Q: What surface does the binder cover on this target, a response regulator from Planctomycetia, or possibly one domain of it?

Target sequence: MTATLPQRDLHILITDDDPNMRAMLREIVEAVGAFKTHLAANGNEACEIAQSETVHLALLDYQMPQLTGMETLQLLRQMQEVLPAILITADATLELVRKAMNAQFYSVIPKPFSKNVVTTTVVRALIRFYGDNVVENPKNGEPPASKPAEPAATTPDKPLQ

Starting binder, a nanobody: QVQLQESGGGLVQPGGSLRLSCAASGRTDNLPTMGWFRQAPGKGREFVASILWILGKTDYTDSVKGRFTISRDNAKNTMYLQMNNLKPEDTATYYCARGRTYYPRLDPGEADHWGQGTQVTVSS

Here is the predicted structure of the unmutated complex.
Amino acid sequence: MTATLPQRDLHILITDDDPNMRAMLREIVEAVGAFKTHLAANGNEACEIAQSETVHLALLDYQMPQLTGMETLQLLRQMQEVLPAILITADATLELVRKAMNAQFYSVIPKPFSKNVVTTTVVRALIRFYGDNVVENPKNGEPPASKPAEPAATTPDKPLQ
Amino acid sequence: QVQLQESGGGLVQPGGSLRLSCAASGRTDNLPTMGWFRQAPGKGREFVASILWILGKTDYTDSVKGRFTISRDNAKNTMYLQMNNLKPEDTATYYCARGRTYYPRLDPGEADHWGQGTQVTVSS
């Protein structure tokens, strides 16, 4: 899977209280493209990162101590008006999915998950929110065309609100 | 830097009510968790109540649940503590505190700014 990876410095925040899950998600995300990944063990660490970095996509665990993934996203959006997020949860009941959609998560990924589901969902989210110019440099293929930072920053359609 | 000023303390009879205020000024954008602590003579400061400012999520020590209500007015950068059904054991100096974290409960070691305190005395 080598097409459509971003050409610019996109920052992906991964928040999960399980260190093995954080490491697994980081590995999956970094295999997709040359992203800058940030790992947080909880919602407070996620907020600290968002205060010092512009985050372009958040992967949030739902069940975390003291602050759920939904509460964490609410805090993050006070710090960054536009922040697409993917909820990753072992408790993907119909009720939780409905709540996540009302909270304007881009998607909900149930645990356990396949690498392909995470990869596909991340790529789709990045394209939806940052546009077609998030083209990936092929890892094993052709020399990529050099592309300047393009008006995918001109917001493909609408911020996630 | 943030400055915190408490007000609203006083003398009240058992069963009475008081409302404390804590006005925050200075750096007040995206306030973290804030809270109230109290200290009776000869004792350490104890947690009373806290509010995760952005979400409005609250926490209380057990002895005040159902009697005290913490709230905030974001437009005025002011936190309140409504204290009802006051008891003699509520007598203390009450301090407002600003934390450095975004958890619903404010631990005292996570408070980085304190007000000067306001006295509450519950006495017959």
């Amino acid at each position: 899977m080598t097409a459509t990876l971003p050409q610019r410095d996109l920052h992906i925040l991964i928040t999960d209280d399980d260190p093995n899950m954080r490491a697994m998600l980081r590995e999956i995300v970094e295999a997709v493209g040359a992203f800058k990944t940030h790992l947080a063990a909880n919602g407070n660490e996620a907020c600290e990162i968002a205060q010092s970095e512009t985050v372009h996509l958040a992967l949030l665990d739902y069940q975390m101590p003291q602050l759920t993934g939904m509460e964490t996203l609410q805090l993050l959006r006070q710090m960054q008006e536009v922040l697409p997020a993917i909820l990753i949860t072992a408790d993907a009941t119909l009720e939780l999915v409905r709540k996540a959609m009302n909270a304007q998560f881009y998607s909900v990924i149930p645990k356990p998950f396949s690498k392909n589901v995470v990869t596909t969902t991340v790529v789709r989210a990045l394209i939806r929110f940052y546009g077609d110019n998030v083209v990936e440099n092929p890892k094993n293929g052709e020399p990529p065309a050099s592309k300047p930072a393009e008006p995918a920053a001109t917001t493909p359609d609408k911020p996630l609100q | 830097q943030v400055q915190l000023q408490e007000s609203g303390g006083g003398l009240v009879q058992p069963g009475g009510s008081l409302r404390l205020s804590c006005a925050a000024s200075g750096r007040t954008d995206n306030l973290p968790t804030m809270g109230w602590f109290r200290q009776a003579p000869g004792k350490g400061r104890e947690f009373v109540a806290s509010i995760l400012w952005i979400l409005g999520k609250t926490d209380y020590t057990d002895s005040v649940k159902g009697r005290f209500t913490i709230s905030r007015d974001n437009a005025k950068n002011t936190m309140y503590l409504q204290m009802n059904n006051l008891k003699p054991e509520d007598t203390a100096t009450y301090y407002c505190a600003r934390g450095r974290t975004y958890y619903p409960r404010l631990d005292p070691g996570e408070a980085d700014h304190w007000g000067q305190g306001t006295q509450v005395t519950v006495s017959s």

A: It covers a largely helical patch, where the target's Cys47, Leu75 and Met79 offer nonpolar surface among the polar Asn44, Gln51, Glu71, Gln74 and Gln78. Target loop residues Gln66 and Leu67 lie alongside. The nanobody reaches in with CDR2 and CDR3, and numbering is sequential along each chain, with no antibody scheme. All structures and binding effects here are computed, not measured.

Q: Taking the starting binder as the parent, does it attach better after Asn30Thr/Tyr103Gly?

A: No, it is predicted to attach far less well. In CDR3, Tyr103 hydrogen-bonds to the target's Asn42 and rests on Asn44 and Gln66, while Asn30 in CDR1 only grazes Gln78. Glycine removes the ring and may loosen the loop, though the mutations' effects cannot be separated.

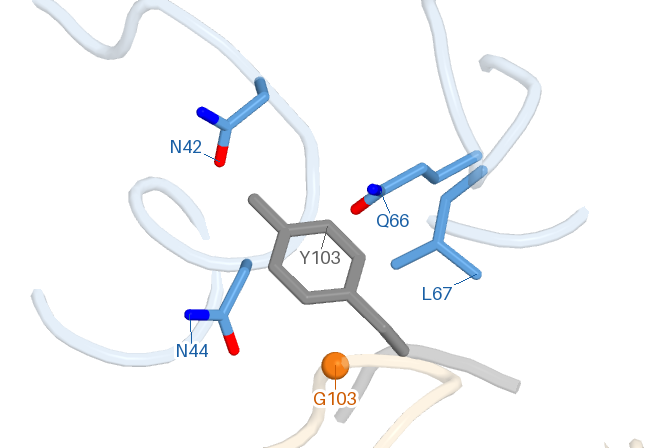
Tyr103Gly near target Asn42, Asn44, Gln66 and Leu67, with the old side chain gray, the new orange and target residues blue. Throughout, dashed lines are the polar contacts of just the one model drawn; the discussion ignores those that don't recur across predictions.

Q: Should Leu55His/Tyr102Val go into the affinity-maturation round?

A: No; it seems to undermine predicted binding severely. Leu55 in CDR2 lies against the target's Glu71, Gln74 and Leu75. Tyr102 in CDR3 packs against Cys47, Gln51, Leu75 and Met79, hydrogen-bonding to Gln51 and, through its backbone, to Asn44. Valine probably cannot span that surface, and histidine is more polar than leucine. No reliable pose emerges.

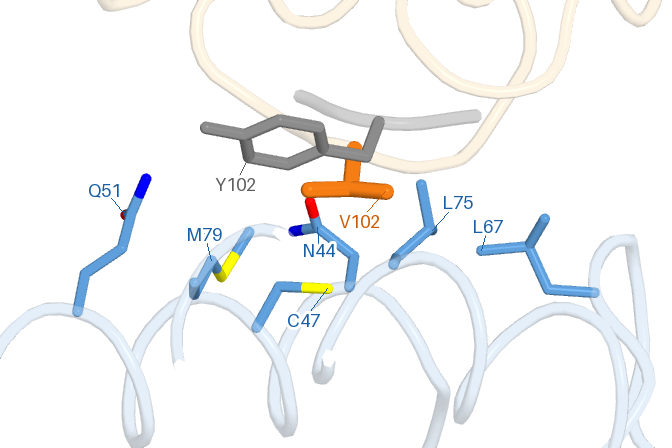
Tyr102Val, overlaid on the parent's pose, near target Cys47, Gln51, Leu75 and Met79.

Q: What's the effect of Thr101Phe/Tyr103Ile on binding?

A: Negative, by prediction. Both CDR3 residues sit against the target's Asn44 in the parent. Phenylalanine may crowd that spot, and isoleucine cannot make tyrosine's hydrogen bond, but with the candidate's placement uncertain, neither can be singled out.

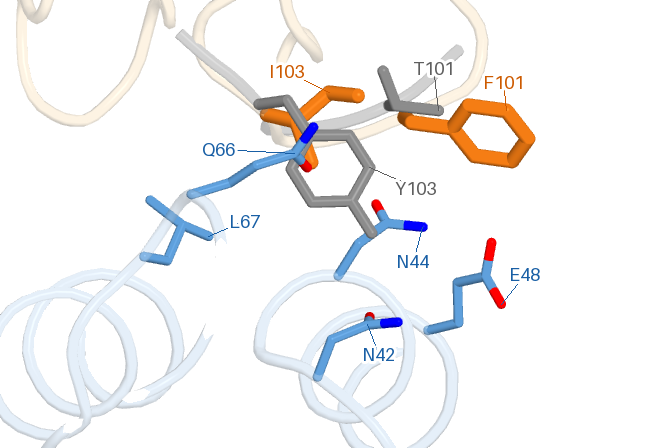
Thr101Phe/Tyr103Ile near target Asn42, Asn44, Glu48 and Gln66.

Q: If the binder carried Ile54Arg/Pro104Val, would its binding get stronger?

A: No, it is expected to weaken sharply. Ile54 in CDR2 meets the target's Leu75 and Gln78, and Pro104 in CDR3 brushes Gln66 and Leu67. A charge beside Leu75 could be costly, as could losing proline's rigidity.

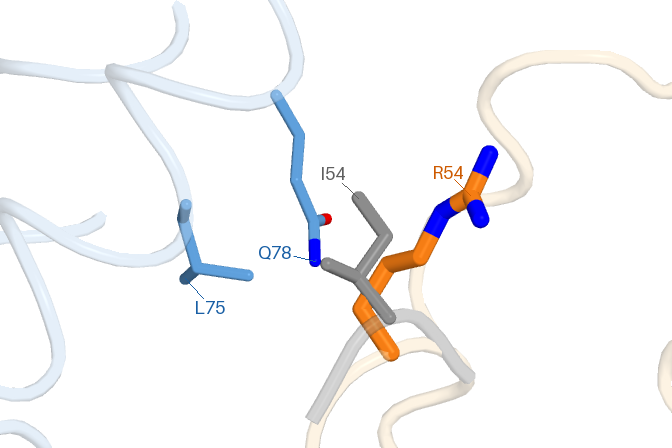
Ile54Arg near target Leu75 and Gln78.

Q: Does Thr101Gly/Arg105Ser make the binder attach better?

A: No, modelled attachment is much poorer, with no dependable pose. Glycine removes the side chain that Thr101 sets against the target's Asn44. Arg105 has no lasting target contact, so any part it plays may lie in shaping CDR3.

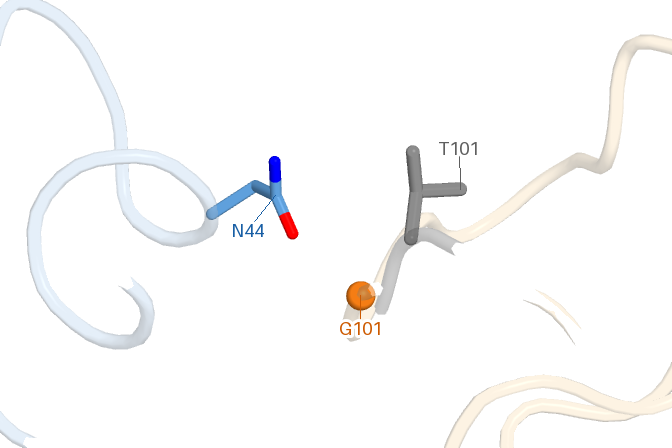
Thr101Gly beside target Asn44.

Q: Should Leu52Lys/Thr101Val go forward for maturation?

A: No; predicted binding suffers badly. Leu52 in CDR2 lightly touches the target's Leu67 and Leu75, unpromising company for a charged lysine. Valine keeps threonine's shape but lacks its hydroxyl, which might matter beside the target's polar Asn44.

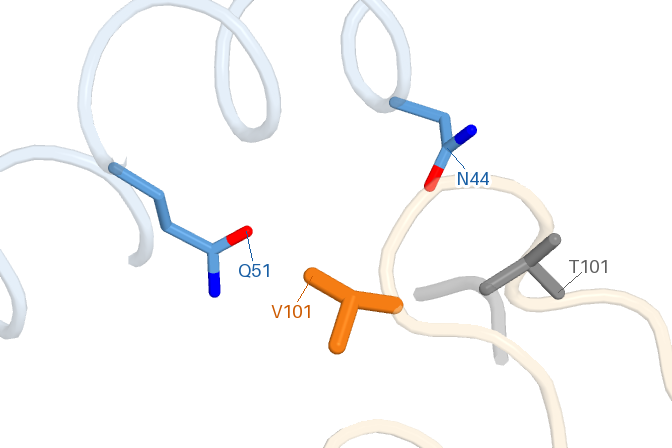
Thr101Val, overlaid on the parent's pose, near target Asn44 and Gln51.

Q: What does Leu52Ile/Leu55Asn do to binding?

A: The predicted effect is negative, and the pose becomes uncertain. Isoleucine is a conservative swap at a marginal contact. Asparagine replaces the nonpolar side chain lying on the target's Glu71, Gln74 and Leu75, making it the likelier suspect.

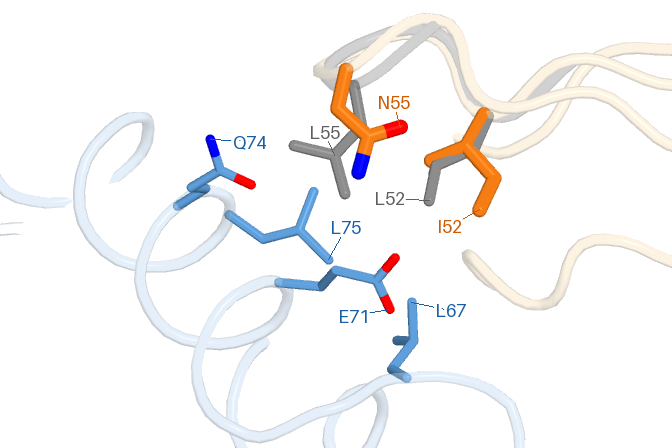
Leu52Ile/Leu55Asn, overlaid on the parent's pose, near target Leu67, Glu71, Gln74 and Leu75.

Q: Would binding strengthen with Tyr103His/Pro104Gln?

A: No, it would weaken greatly, the prediction says. Histidine may not reproduce tyrosine's fit against the target's Asn44 and Gln66, while glutamine frees a backbone that proline restrains. Either could unsettle CDR3.

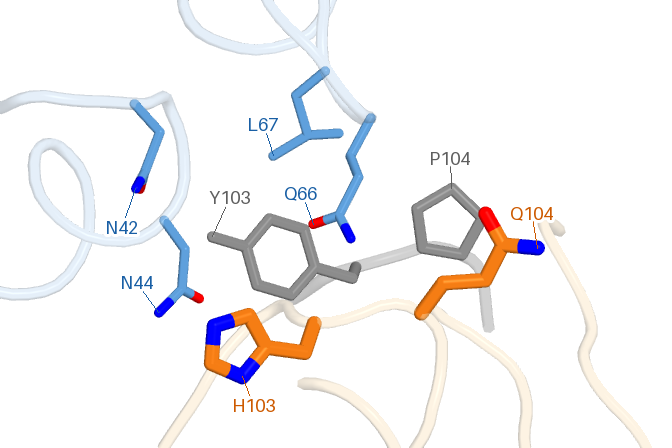
Tyr103His/Pro104Gln near target Asn42, Asn44, Gln66 and Leu67.

Q: After Ile54Leu/Tyr102Lys, is attachment better?

A: No, computed attachment is far worse. Leucine keeps nonpolar character beside the target's Leu75. Lysine replaces a broad ring with a flexible, charged chain near Cys47 and Met79, plausibly the greater disruption.

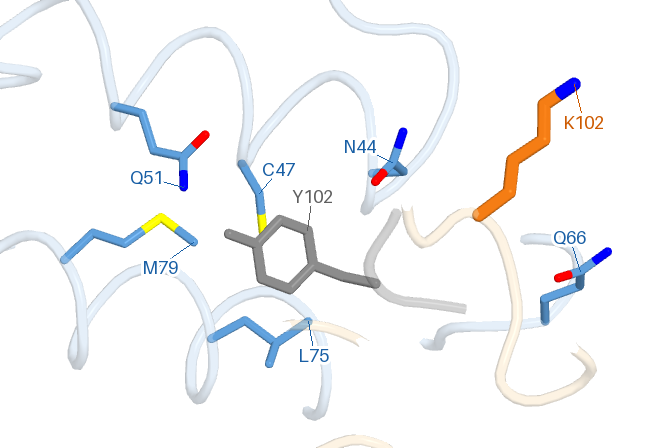
Tyr102Lys, overlaid on the parent's pose, near target Cys47, Gln51, Leu75 and Met79.

Q: Does Ile54His/Lys57Asp belong in the maturation round?

A: No; it seems to damage predicted binding heavily. Lys57 in CDR2 forms a salt bridge with the target's Glu71, which aspartate would be expected to repel. Histidine also brings polarity to the contact with Leu75. The candidate finds no convincing pose.

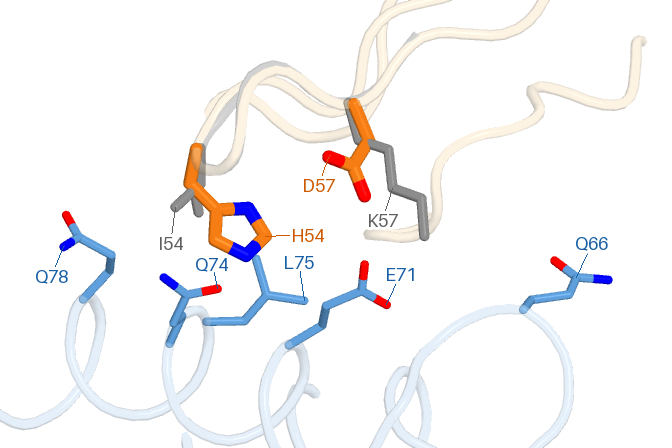
Ile54His/Lys57Asp, overlaid on the parent's pose, near target Glu71, Leu75 and Gln78.

Q: What's the effect of Leu55Val/Tyr102Asp, briefly?

A: Strongly negative, as modelled. Valine shortens the reach toward the target's Gln74 and Leu75. Aspartate puts a small, charged group where the ring covers Cys47 and Met79, so both mutations probably sacrifice packing.

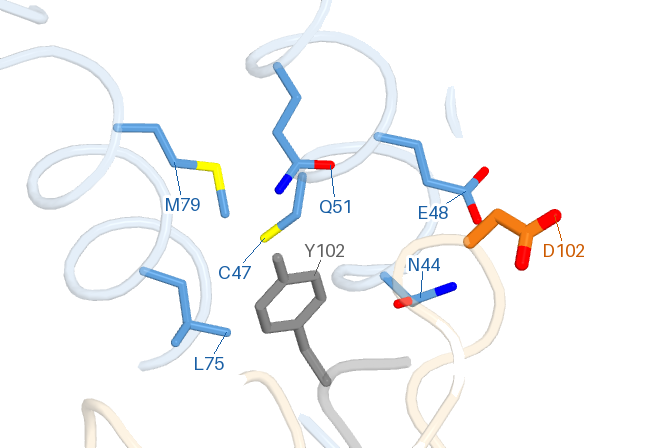
Tyr102Asp, overlaid on the parent's pose, near target Cys47, Glu48, Leu75 and Met79.

Q: If the binder carried Leu55Arg/Tyr102Lys, would it bind more strongly?

A: No, predicted binding falls steeply. Arginine might in principle pair with the target's Glu71, but no trustworthy pose supports that. Both parent residues touch Leu75, which probably tolerates charged neighbours poorly.

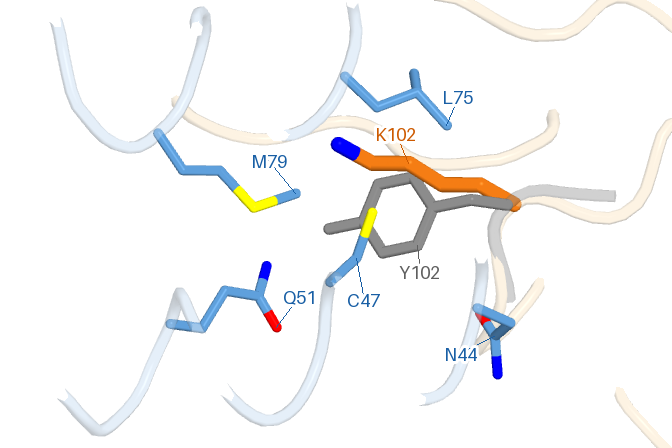
Tyr102Lys, overlaid on the parent's pose, near target Asn44, Cys47, Leu75 and Met79.

Q: Does the binder attach better after Leu52Val/Tyr103Ile?

A: Yes, it is predicted to attach better, and this candidate becomes the parent. Val52 still skims the target's Leu75 but leaves Leu67. Ile103 keeps the packing on Asn44, giving up Gln66 and the hydrogen bond to Asn42. These losses don't explain the gain, but that bond is evidently dispensable. Since Tyr103Ile also appears in the poorer candidate with Thr101Phe, its accompanying mutation matters.

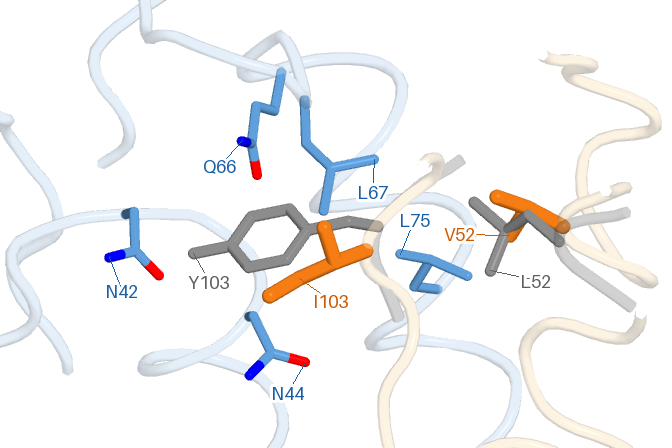
Leu52Val/Tyr103Ile near target Asn42, Asn44, Gln66, Leu67 and Leu75.

Q: Should Tyr102Ile/Pro104Leu go into the maturation round?

A: No; it seems to erode predicted binding drastically. In this parent, Tyr102 covers the target's Cys47, Leu75 and Met79, and Pro104 rests on Leu67. Both replacements are nonpolar, yet no firm pose results, suggesting that ring shape or loop rigidity counts too.

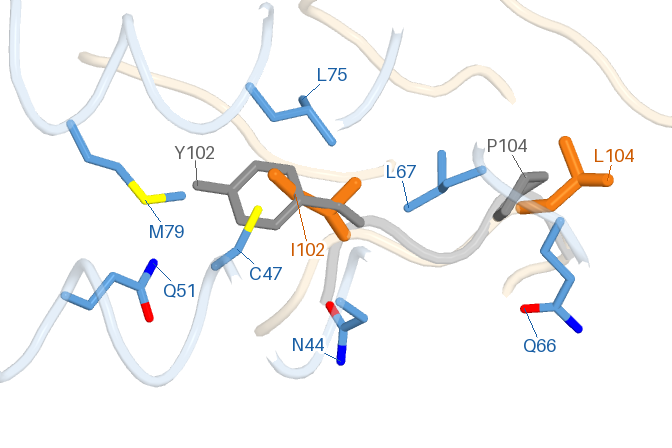
Tyr102Ile/Pro104Leu, overlaid on the parent's pose, near target Cys47, Leu67, Leu75 and Met79.

Q: And the effect of Leu55His/Ile103His?

A: Negative, and by a wide predicted margin. Polar rings replace the aliphatic side chains against the target's Leu75 and Asn44, respectively, and may fit less snugly. Each histidine also appears in an earlier poor candidate, though never alone.

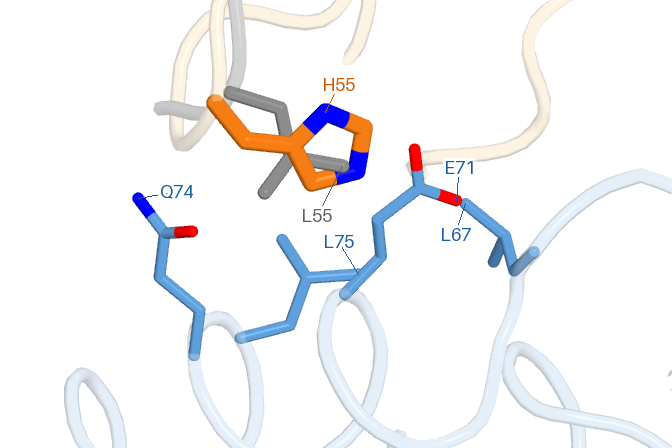
Leu55His, overlaid on the parent's pose, near target Glu71, Gln74 and Leu75.

Q: Would Ile54Val/Tyr102Trp give stronger binding?

A: Yes, it is predicted to get much stronger, making this the new parent. Val54 retains the contacts with the target's Leu75 and Gln78. Trp102 keeps the backbone hydrogen bond to Asn44 and the packing on Cys47, Leu75 and Met79, and also lies against Gln51. Its larger ring plausibly covers the patch more fully, although valine may share the credit.

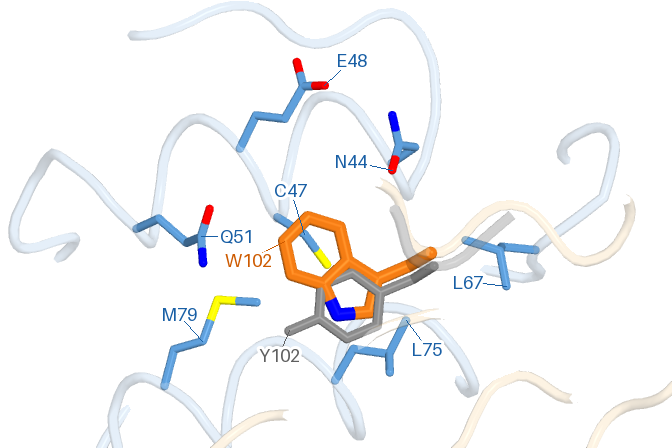
Tyr102Trp near target Asn44, Cys47, Gln51, Leu75 and Met79.

Q: With Val54Lys/Leu55Lys, does the binder attach better?

A: No, it is expected to attach much less well, and its placement is unresolved. Both parent side chains lie on the target's Leu75. Adjacent lysines would probably trade that nonpolar contact for the cost of burying charge, even with Glu71 nearby.

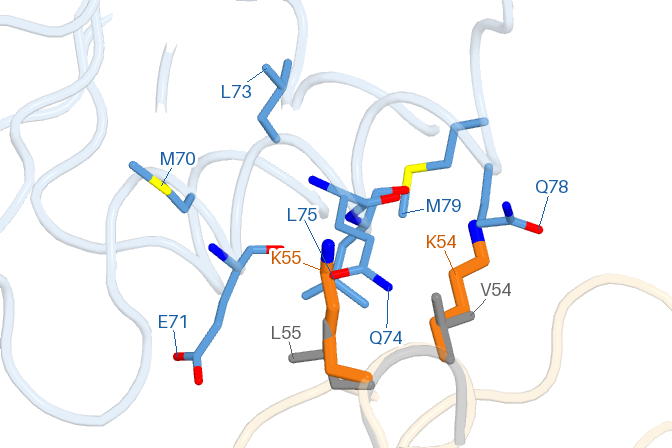
Val54Lys/Leu55Lys, overlaid on the parent's pose, near target Glu71, Gln74, Leu75 and Gln78.

Q: Should Pro32Asn/Pro108Glu go into the maturation round?

A: Yes; it seems to boost predicted binding, and both mutations are kept. Neither position 32 in CDR1 nor 108 in CDR3 touches the target consistently, before or after. The binder's Trp102 does gain packing on the target's Glu48, so the loops may settle differently, but the cause is unclear.

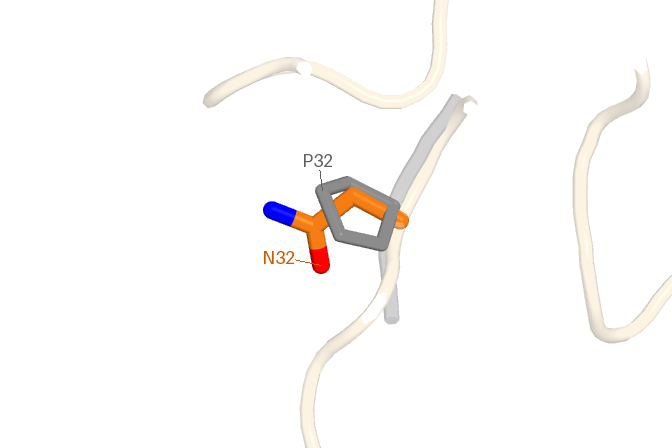
Pro32Asn, with no target residue close enough to be drawn.

Q: Which design is best overall?

A: That last candidate, carrying Pro32Asn/Leu52Val/Ile54Val/Tyr102Trp/Tyr103Ile/Pro108Glu. It is predicted to bind far better than the starting nanobody, with a confidently modelled interface.

Final sequence: QVQLQESGGGLVQPGGSLRLSCAASGRTDNLNTMGWFRQAPGKGREFVASIVWVLGKTDYTDSVKGRFTISRDNAKNTMYLQMNNLKPEDTATYYCARGRTWIPRLDEGEADHWGQGTQVTVSS

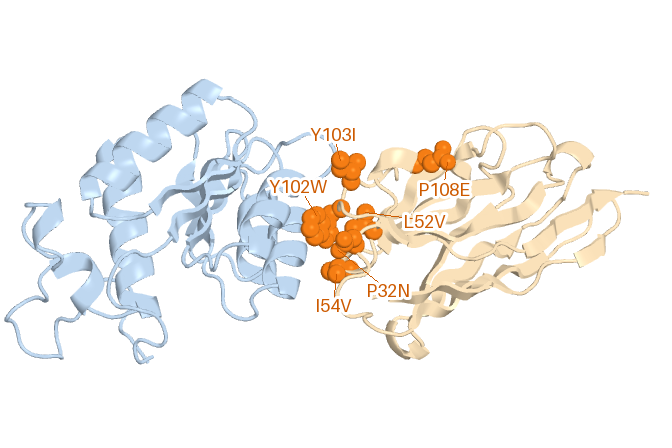
The whole final complex, with the target pale blue, the binder pale orange and side chains that differ from the start as orange spheres.

Q: What does this target want from a binder?

A: The predictions favor a large aromatic at binder position 102, with tryptophan spreading over the target's Cys47, Glu48, Gln51, Leu75 and Met79 while its backbone bonds to Asn44. They favor aliphatic side chains around the target's Leu75, supplied by Val54 and Leu55, and a positive Lys57, which pairs with Glu71 and finally also hydrogen-bonds to the backbone of Gln66. The binder's Thr101 and Ile103 pack on Asn44, and Pro104 on Gln66 and Leu67.

They disfavor charged or polar replacements at binder positions 52, 54 and 55, an acid at 57, small or charged residues at 102, glycine or histidine at 103, and the replacements tried for Thr101 and Pro104. Because every mutation comes paired with another, each single-position preference remains an inference.